# A nanobody against an Oceanospirillales stress-response A/B barrel domain-containing protein

Target sequence: MIQHVVLFKLKPDATREQITVMDQSLAALCHSVEGLLFYSGGPNNSPENLERGYNFGFVMAFTDVKARDNYLPHPEHERVKEIIGELLLDAEDNVLVYDYEI

Starting nanobody, numbered sequentially: QVQLVESGGGLVQPGGSLRLSCAASRSLSSFSVVGWYRQAPGKERESVASHYAGGYIYYADSVKGRFTISRDNAKNTVYLQMNSLKPEDTAVYYCTTQRKGRLLNSWGQGTQVTVSS

The two are predicted to dock like this:
Amino acid sequence: MIQHVVLFKLKPDATREQITVMDQSLAALCHSVEGLLFYSGGPNNSPENLERGYNFGFVMAFTDVKARDNYLPHPEHERVKEIIGELLLDAEDNVLVYDYEI
Amino acid sequence: QVQLVESGGGLVQPGGSLRLSCAASRSLSSFSVVGWYRQAPGKERESVASHYAGGYIYYADSVKGRFTISRDNAKNTVYLQMNSLKPEDTAVYYCTTQRKGRLLNSWGQGTQVTVSS
Repeated sequence: MIQHVVLFKLKPDATREQITVMDQSLAALCHSVEGLLFYSGGPNNSPENLERGYNFGFVMAFTDVKARDNYLPHPEHERVKEIIGELLLDAEDNVLVYDYEI
Repeated sequence: QVQLVESGGGLVQPGGSLRLSCAASRSLSSFSVVGWYRQAPGKERESVASHYAGGYIYYADSVKGRFTISRDNAKNTVYLQMNSLKPEDTAVYYCTTQRKGRLLNSWGQGTQVTVSS
């Protein structure tokens, strides 16, 4: 099983409604992408001040490496990336990705 | 601000071959992935092949064994060798790249590939 961890730097003026649409669009991928088992995401609420500008994060669980690899270029994923792109801060390293196996 | 220029498209008979090229305006080492997508009339754009910086190469099932993606870092160029072409490979082919640390892809203008007898 592959855990796919993603952090974003969203614009400070992104509205709650826009973020909700993004979150729901990501969650809906579980219904269209084979081997995508689980999605959970949300805004940062850590009190440690270690987020380094990343203010939204999510985790996806994939059945295996092949399912994760097929997700990356998936057309539904590409559509959701366009929604996310409108909300991203125009900054270097506005996305961080860390994947691991369990 | 990545500029991508595709070339090598054209008309070819079934069973023929074409080689697509994509010249990038940045070093290929600055990308987390380079790849090729295609869009046929009336269809959604689909990934054909992707070459990830970590060494993983993806091929769509419909092209596996027939198409080969490669890259030449010295020339900042990505290639797609297309063999045993079929009419269903007819599409506009787009070069794509994603910068390290960025989410959104950059896209070329596309090159037409037509497979017809």

All structures and binding outcomes here are computed predictions, and none has been measured experimentally.

## The CDR3 loop and its contacts

The first step combines G101F and L104V in the binder's CDR3, and predicted affinity falls sharply. In the starting design, which is the initial template, G101 hydrogen-bonds backbone to backbone with target N94 and V95, while L104 rests against target K81 and G85. The variant cannot be placed reliably, perhaps because a phenyl ring obstructs that close backbone approach.

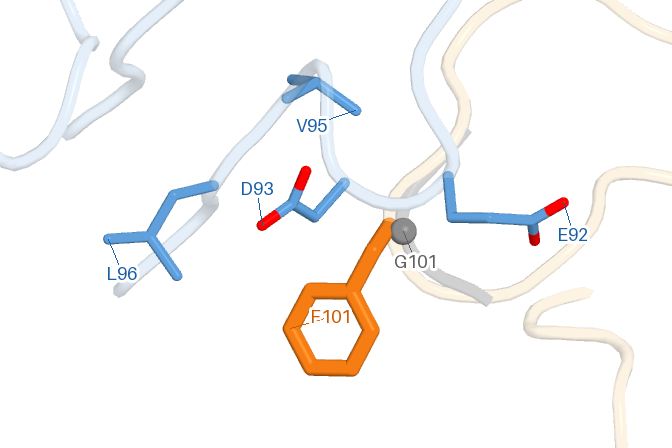
G101F beside target E92, D93, V95 and L96, with the old side chain gray, the new one orange and target residues blue. Only one of the repeated predictions is pictured each time, with dashes for its possible hydrogen bonds; a bond that most other predictions lack is treated as absent in the text.

Y58N in CDR2 with N105Y in CDR3 gives a much poorer predicted binder. The template's Y58 lies against target P73, and its N105 hydrogen-bonds to target E78 and K81. The pair shrinks a ring to an amide and does the reverse at a polar site, leaving no dependable binding mode.

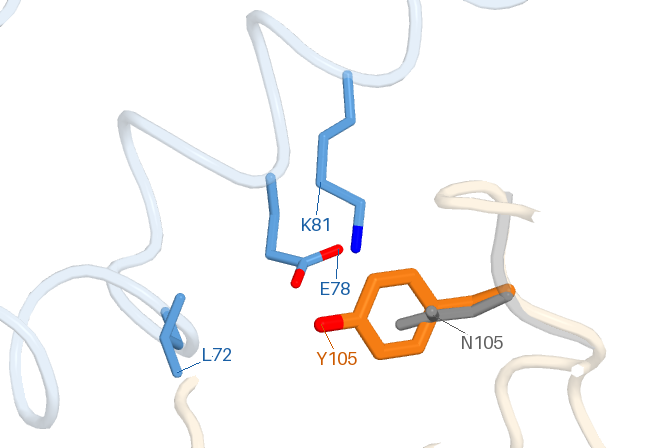
N105Y overlaid on the template's pose, near target L72, E78 and K81.

G101T with L104N ranks lower. T101 touches target A91 and E92 and bonds to N94, but the pairing with V95 is gone, and N104 moves to target E82. The binder shifts: its Q98 gains a hydrogen bond to target E78, while its Y37, E44 and R102 lose polar links to target E78, R79 and A91, respectively.

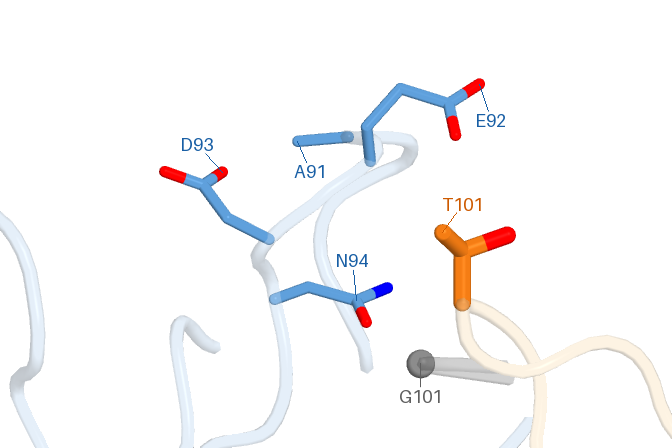
G101T near target A91, E92, D93 and N94, with the old binder overlaid on the new pose.

## Position 56 and the tip of CDR3

Y56Q leaves predicted affinity about level. The binder's tyrosine leans on target D69, whereas glutamine hydrogen-bonds to it, and binder G101 adds a backbone bond to target D93. These bonds bring no net benefit, and the template stays.

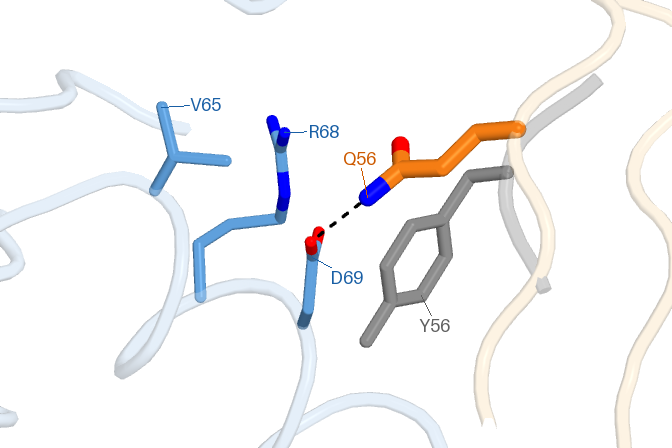
Y56Q with target V65, R68 and D69.

With K100R and L104F, the modelled interface deteriorates badly. Binder K100 only grazes target D93, and arginine keeps its charge. Phenylalanine may be too bulky where binder L104 meets the target helix at K81 and G85, but no convincing pose emerges to check this.

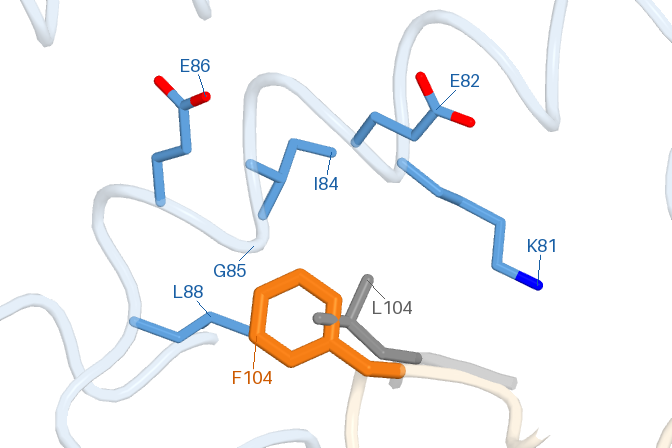
L104F overlaid on the template's pose, beside target K81, E82, I84, G85, E86 and L88.

K100N with G101K is expected to hurt greatly. The model finds no settled arrangement for this variant. Since binder K100 has so little contact, the likelier cause is a long side chain replacing the glycine that pairs with target N94 and V95.

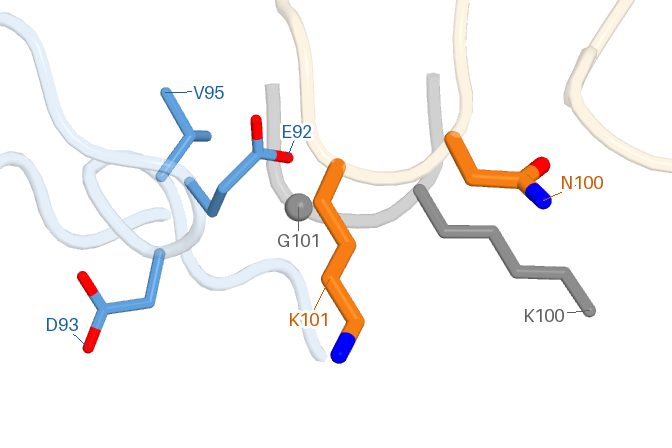
G101K and K100N near target E92, D93 and V95.

## CDR2 and the surface around target D69

Y56T ranks about the same as the template and is not kept. The shorter threonine hardly reaches target D69, which suggests that the binder's aromatic ring contributes little here.

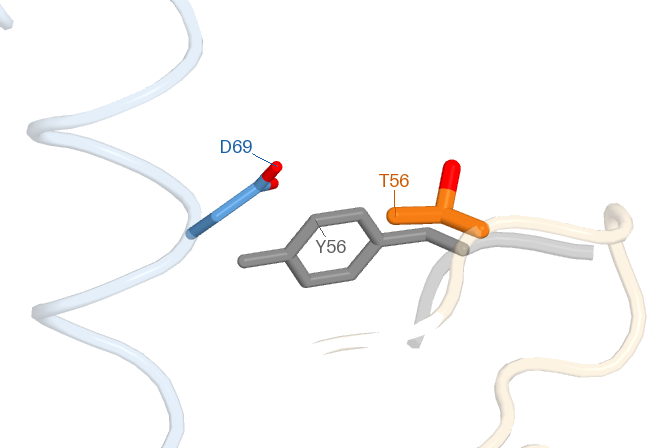
Y56T opposite target D69.

Y56L with R99L raises predicted affinity, and both mutations enter the template. Binder L56 keeps the contact with target D69 using a smaller, nonpolar side chain. Binder position 99, in CDR3, has no lasting target contact as either arginine or leucine. The contacts do not explain the gain, and neither mutation can be credited alone.

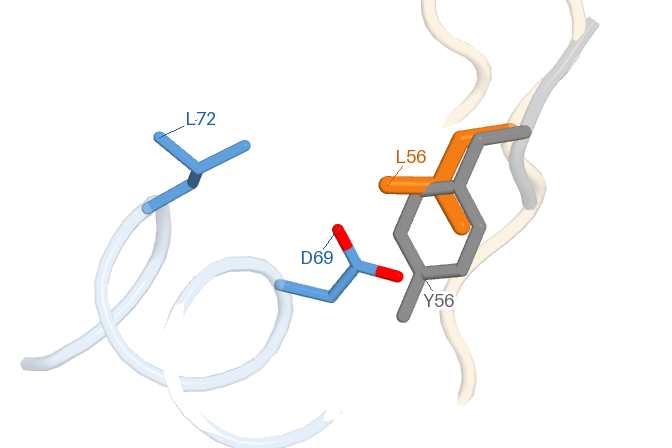
Y56L beside target D69 and L72.

A53G with L56T is a poorer predicted binder. Binder position 53 stays clear of the target, T56 only brushes target D69, and an added backbone bond from binder G101 to target D93 does not compensate. Threonine was tolerated earlier, so the cost may be the loss of a benefit from leucine, or extra CDR2 flexibility from glycine.

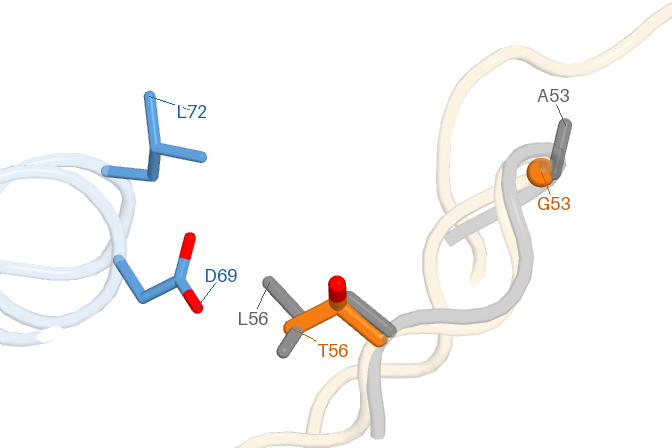
L56T and A53G with target D69 and L72.

Y58L improves the modelled interface and is carried forward. The binder's tyrosine touches target P73, while leucine reaches both P73 and D69. A branched aliphatic side chain seems to fit this helix-and-loop surface better, even though binder N105 loses its hydrogen bond to target E78.

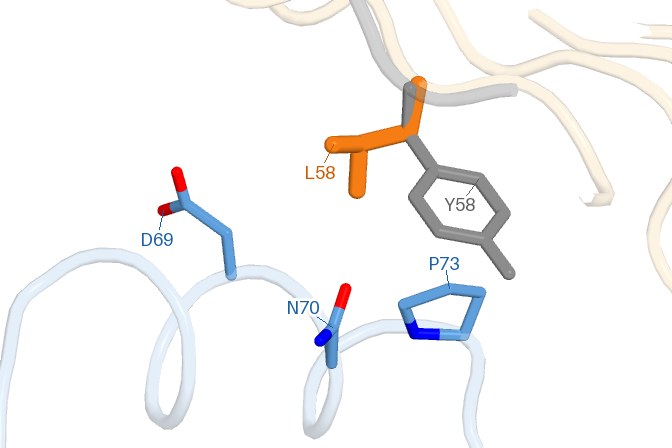
Y58L with target D69, N70 and P73.

## CDR3 along the target's helix and strand

Predicted affinity falls with L104V. In the current template, binder L104 sits against target G85, where the absence of a side chain exposes the helix backbone. Valine scarcely touches it, so leucine's extra reach appears to matter.

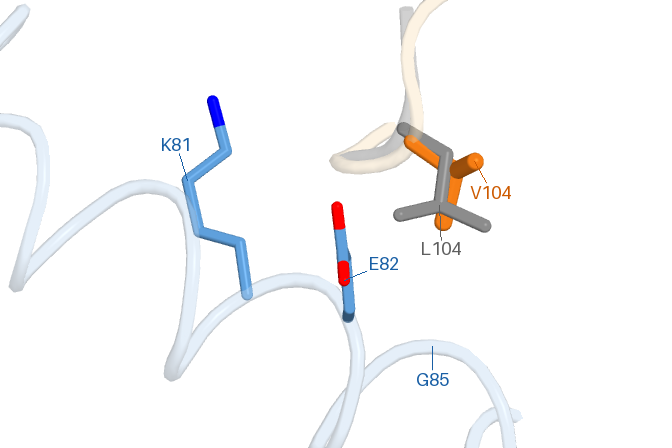
L104V beside target K81, E82 and G85.

L56I with L103P ranks far lower, and no reliable complex is found. Isoleucine is a modest change beside target D69. Binder L103, however, occupies a largely hydrophobic pocket formed by target F8, K81, I84, L88 and V95. Proline would fill less of it and constrain the loop, making it the more plausible cause.

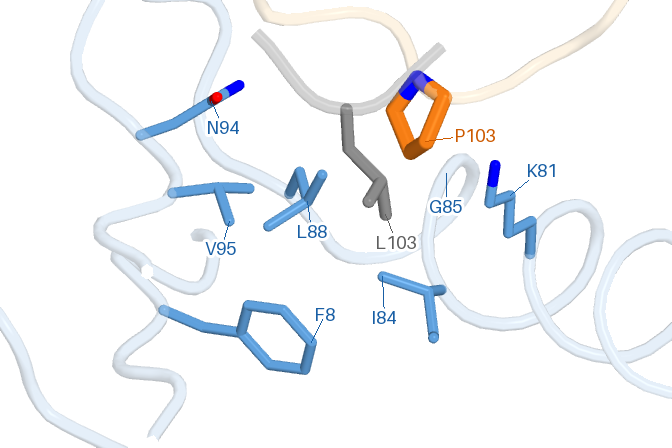
L103P with target F8, K81, I84, G85, L88, N94 and V95.

R102K with L103F is expected to hurt substantially. Like the arginine, binder K102 forms a salt bridge with target D90, bonds to the A91 backbone and touches E92, although it no longer nestles against A91. F103 meets the same pocket residues as leucine. So small a change in contacts does not account for the drop, though the ring may fit the pocket poorly.

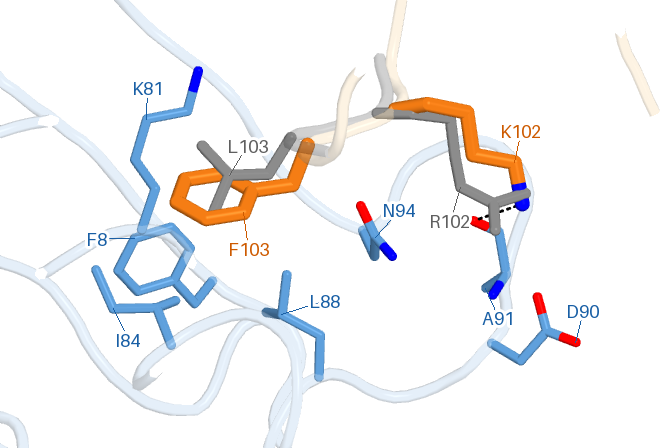
L103F and R102K near target F8, K81, I84, L88, D90, A91 and N94.

G101A alone makes the modelled interface much worse. Alanine touches target E92, but the backbone bonds to target N94 and V95 disappear, and binder R102 loses its hold on target A91. Glycine probably allows a close approach or a backbone shape that even a methyl group disturbs, consistent with the earlier variants at this position.

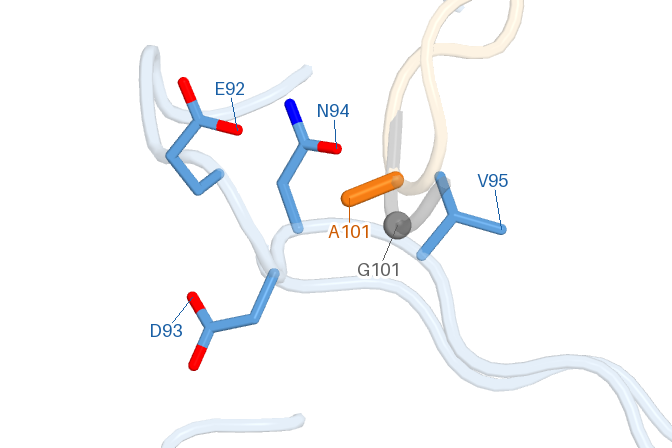
G101A beside target E92, D93, N94 and V95.

## CDR2 at target L72

Y52K yields a far poorer predicted binder, with no trustworthy pose. The binder's Y52 covers target L72, and a flexible, charged lysine is presumably a poor substitute for a broad ring on this hydrophobic side chain.

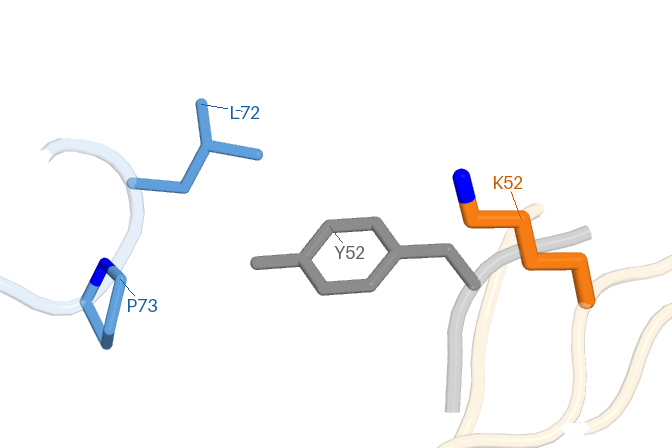
Y52K near target L72 and P73.

## Binder positions 101 to 103

Predicted affinity drops steeply for G101N with L103H, and the model cannot position the binder with confidence. Asparagine adds bulk where the binder's backbone meets target N94 and V95, while histidine brings polarity to the pocket around target I84 and L88. Either could be responsible.

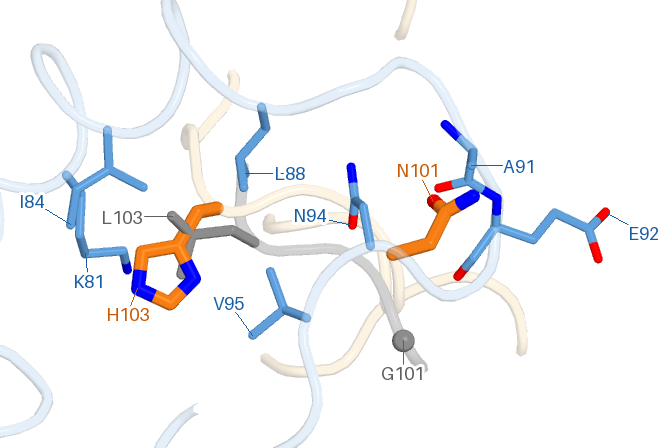
L103H and G101N with target K81, I84, L88, A91, E92, N94 and V95.

G101S with L103R also ranks far below the template, again without a well-defined complex. Serine is small, but so was alanine at this binder position. Arginine would bring a positive charge into the leucine's pocket, close to target K81.

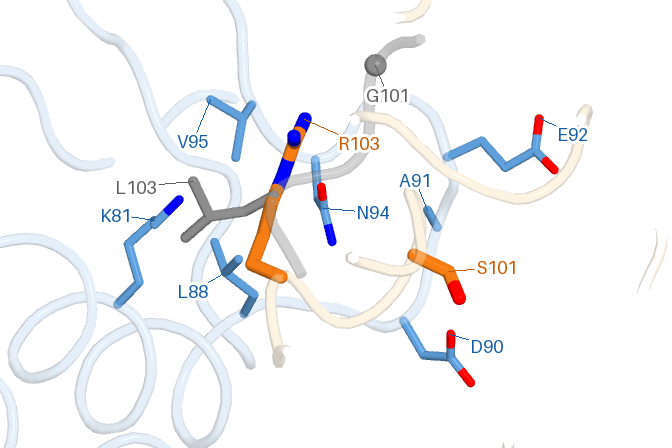
L103R and G101S with target K81, L88, D90, A91, E92, N94 and V95.

For R102Y with L103Y, the modelled interface deteriorates severely and the pose is unresolved. Tyrosine cannot reproduce the salt bridge from binder R102 to target D90, and the second tyrosine may be too large and polar for the pocket that holds binder L103.

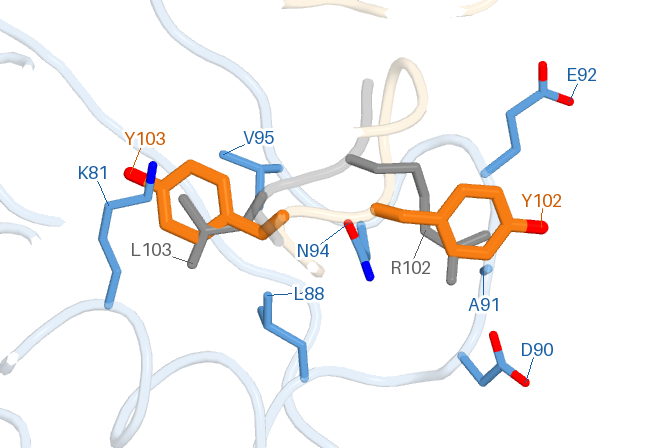
L103Y and R102Y with target K81, L88, D90, A91, E92, N94 and V95.

## Binder positions 56 and 99

L56G with L99R is expected to hurt considerably. Glycine gives up the binder's contact at this position with target D69, while the restored R99 forms a salt bridge with target E92. That bridge does not rescue the pair. Lost packing, a looser CDR2 or the return of arginine could each contribute.

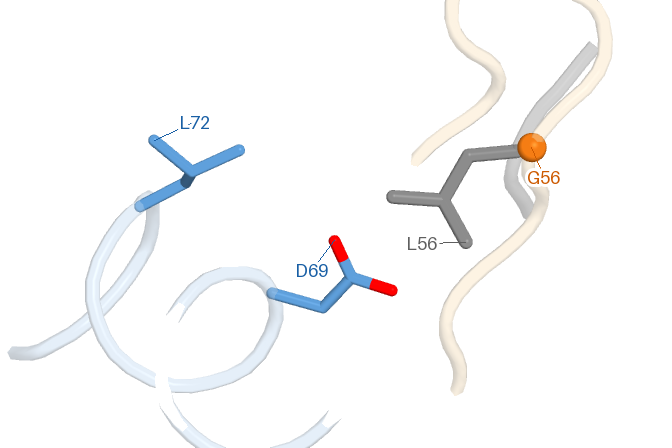
L56G opposite target D69 and L72.

## The resulting design

The best design carries Y56L, Y58L and R99L. It ranks far above the start, and its predicted interface is moderately confident.

Final sequence: QVQLVESGGGLVQPGGSLRLSCAASRSLSSFSVVGWYRQAPGKERESVASHYAGGLILYADSVKGRFTISRDNAKNTVYLQMNSLKPEDTAVYYCTTQLKGRLLNSWGQGTQVTVSS

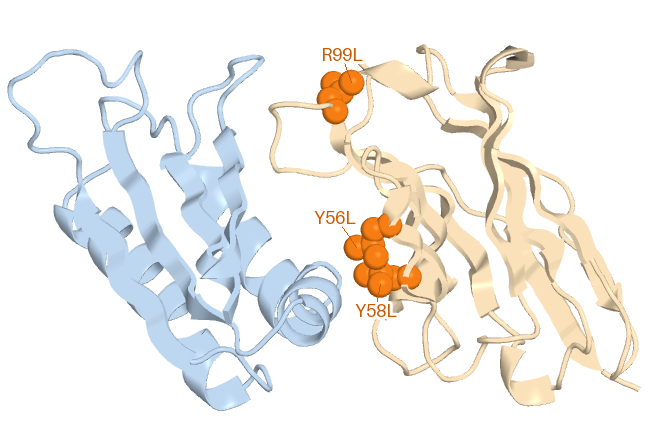
The final complex, with the target pale blue, the binder pale orange and side chains that differ from the start as orange spheres.

## What the target wants from a binder

The predictions favor a CDR3 with glycine at 101, pairing its backbone with target N94 and V95, and arginine at 102, engaging target D90 and A91. They favor leucine at 103 for the pocket of target F8, K81, I84, L88 and V95, and leucine at 104 to reach target G85. The evidence is direct for binder positions 101 and 104, whereas 102 and 103 change only alongside other mutations.

In CDR2, the predictions favor tyrosine at 52 over target L72 and leucine at 58 against target D69 and P73. Binder position 56 tolerates several side chains, and its leucine is supported only together with L99. The framework's Y37, never varied, supplies a hydrogen bond to target E78.

The changes to avoid are any side chain at binder position 101, lysine at 52, shortening at 104 and, less certainly, aromatic, polar or proline replacements at 103. A new hydrogen bond or salt bridge is not enough on its own to raise predicted affinity.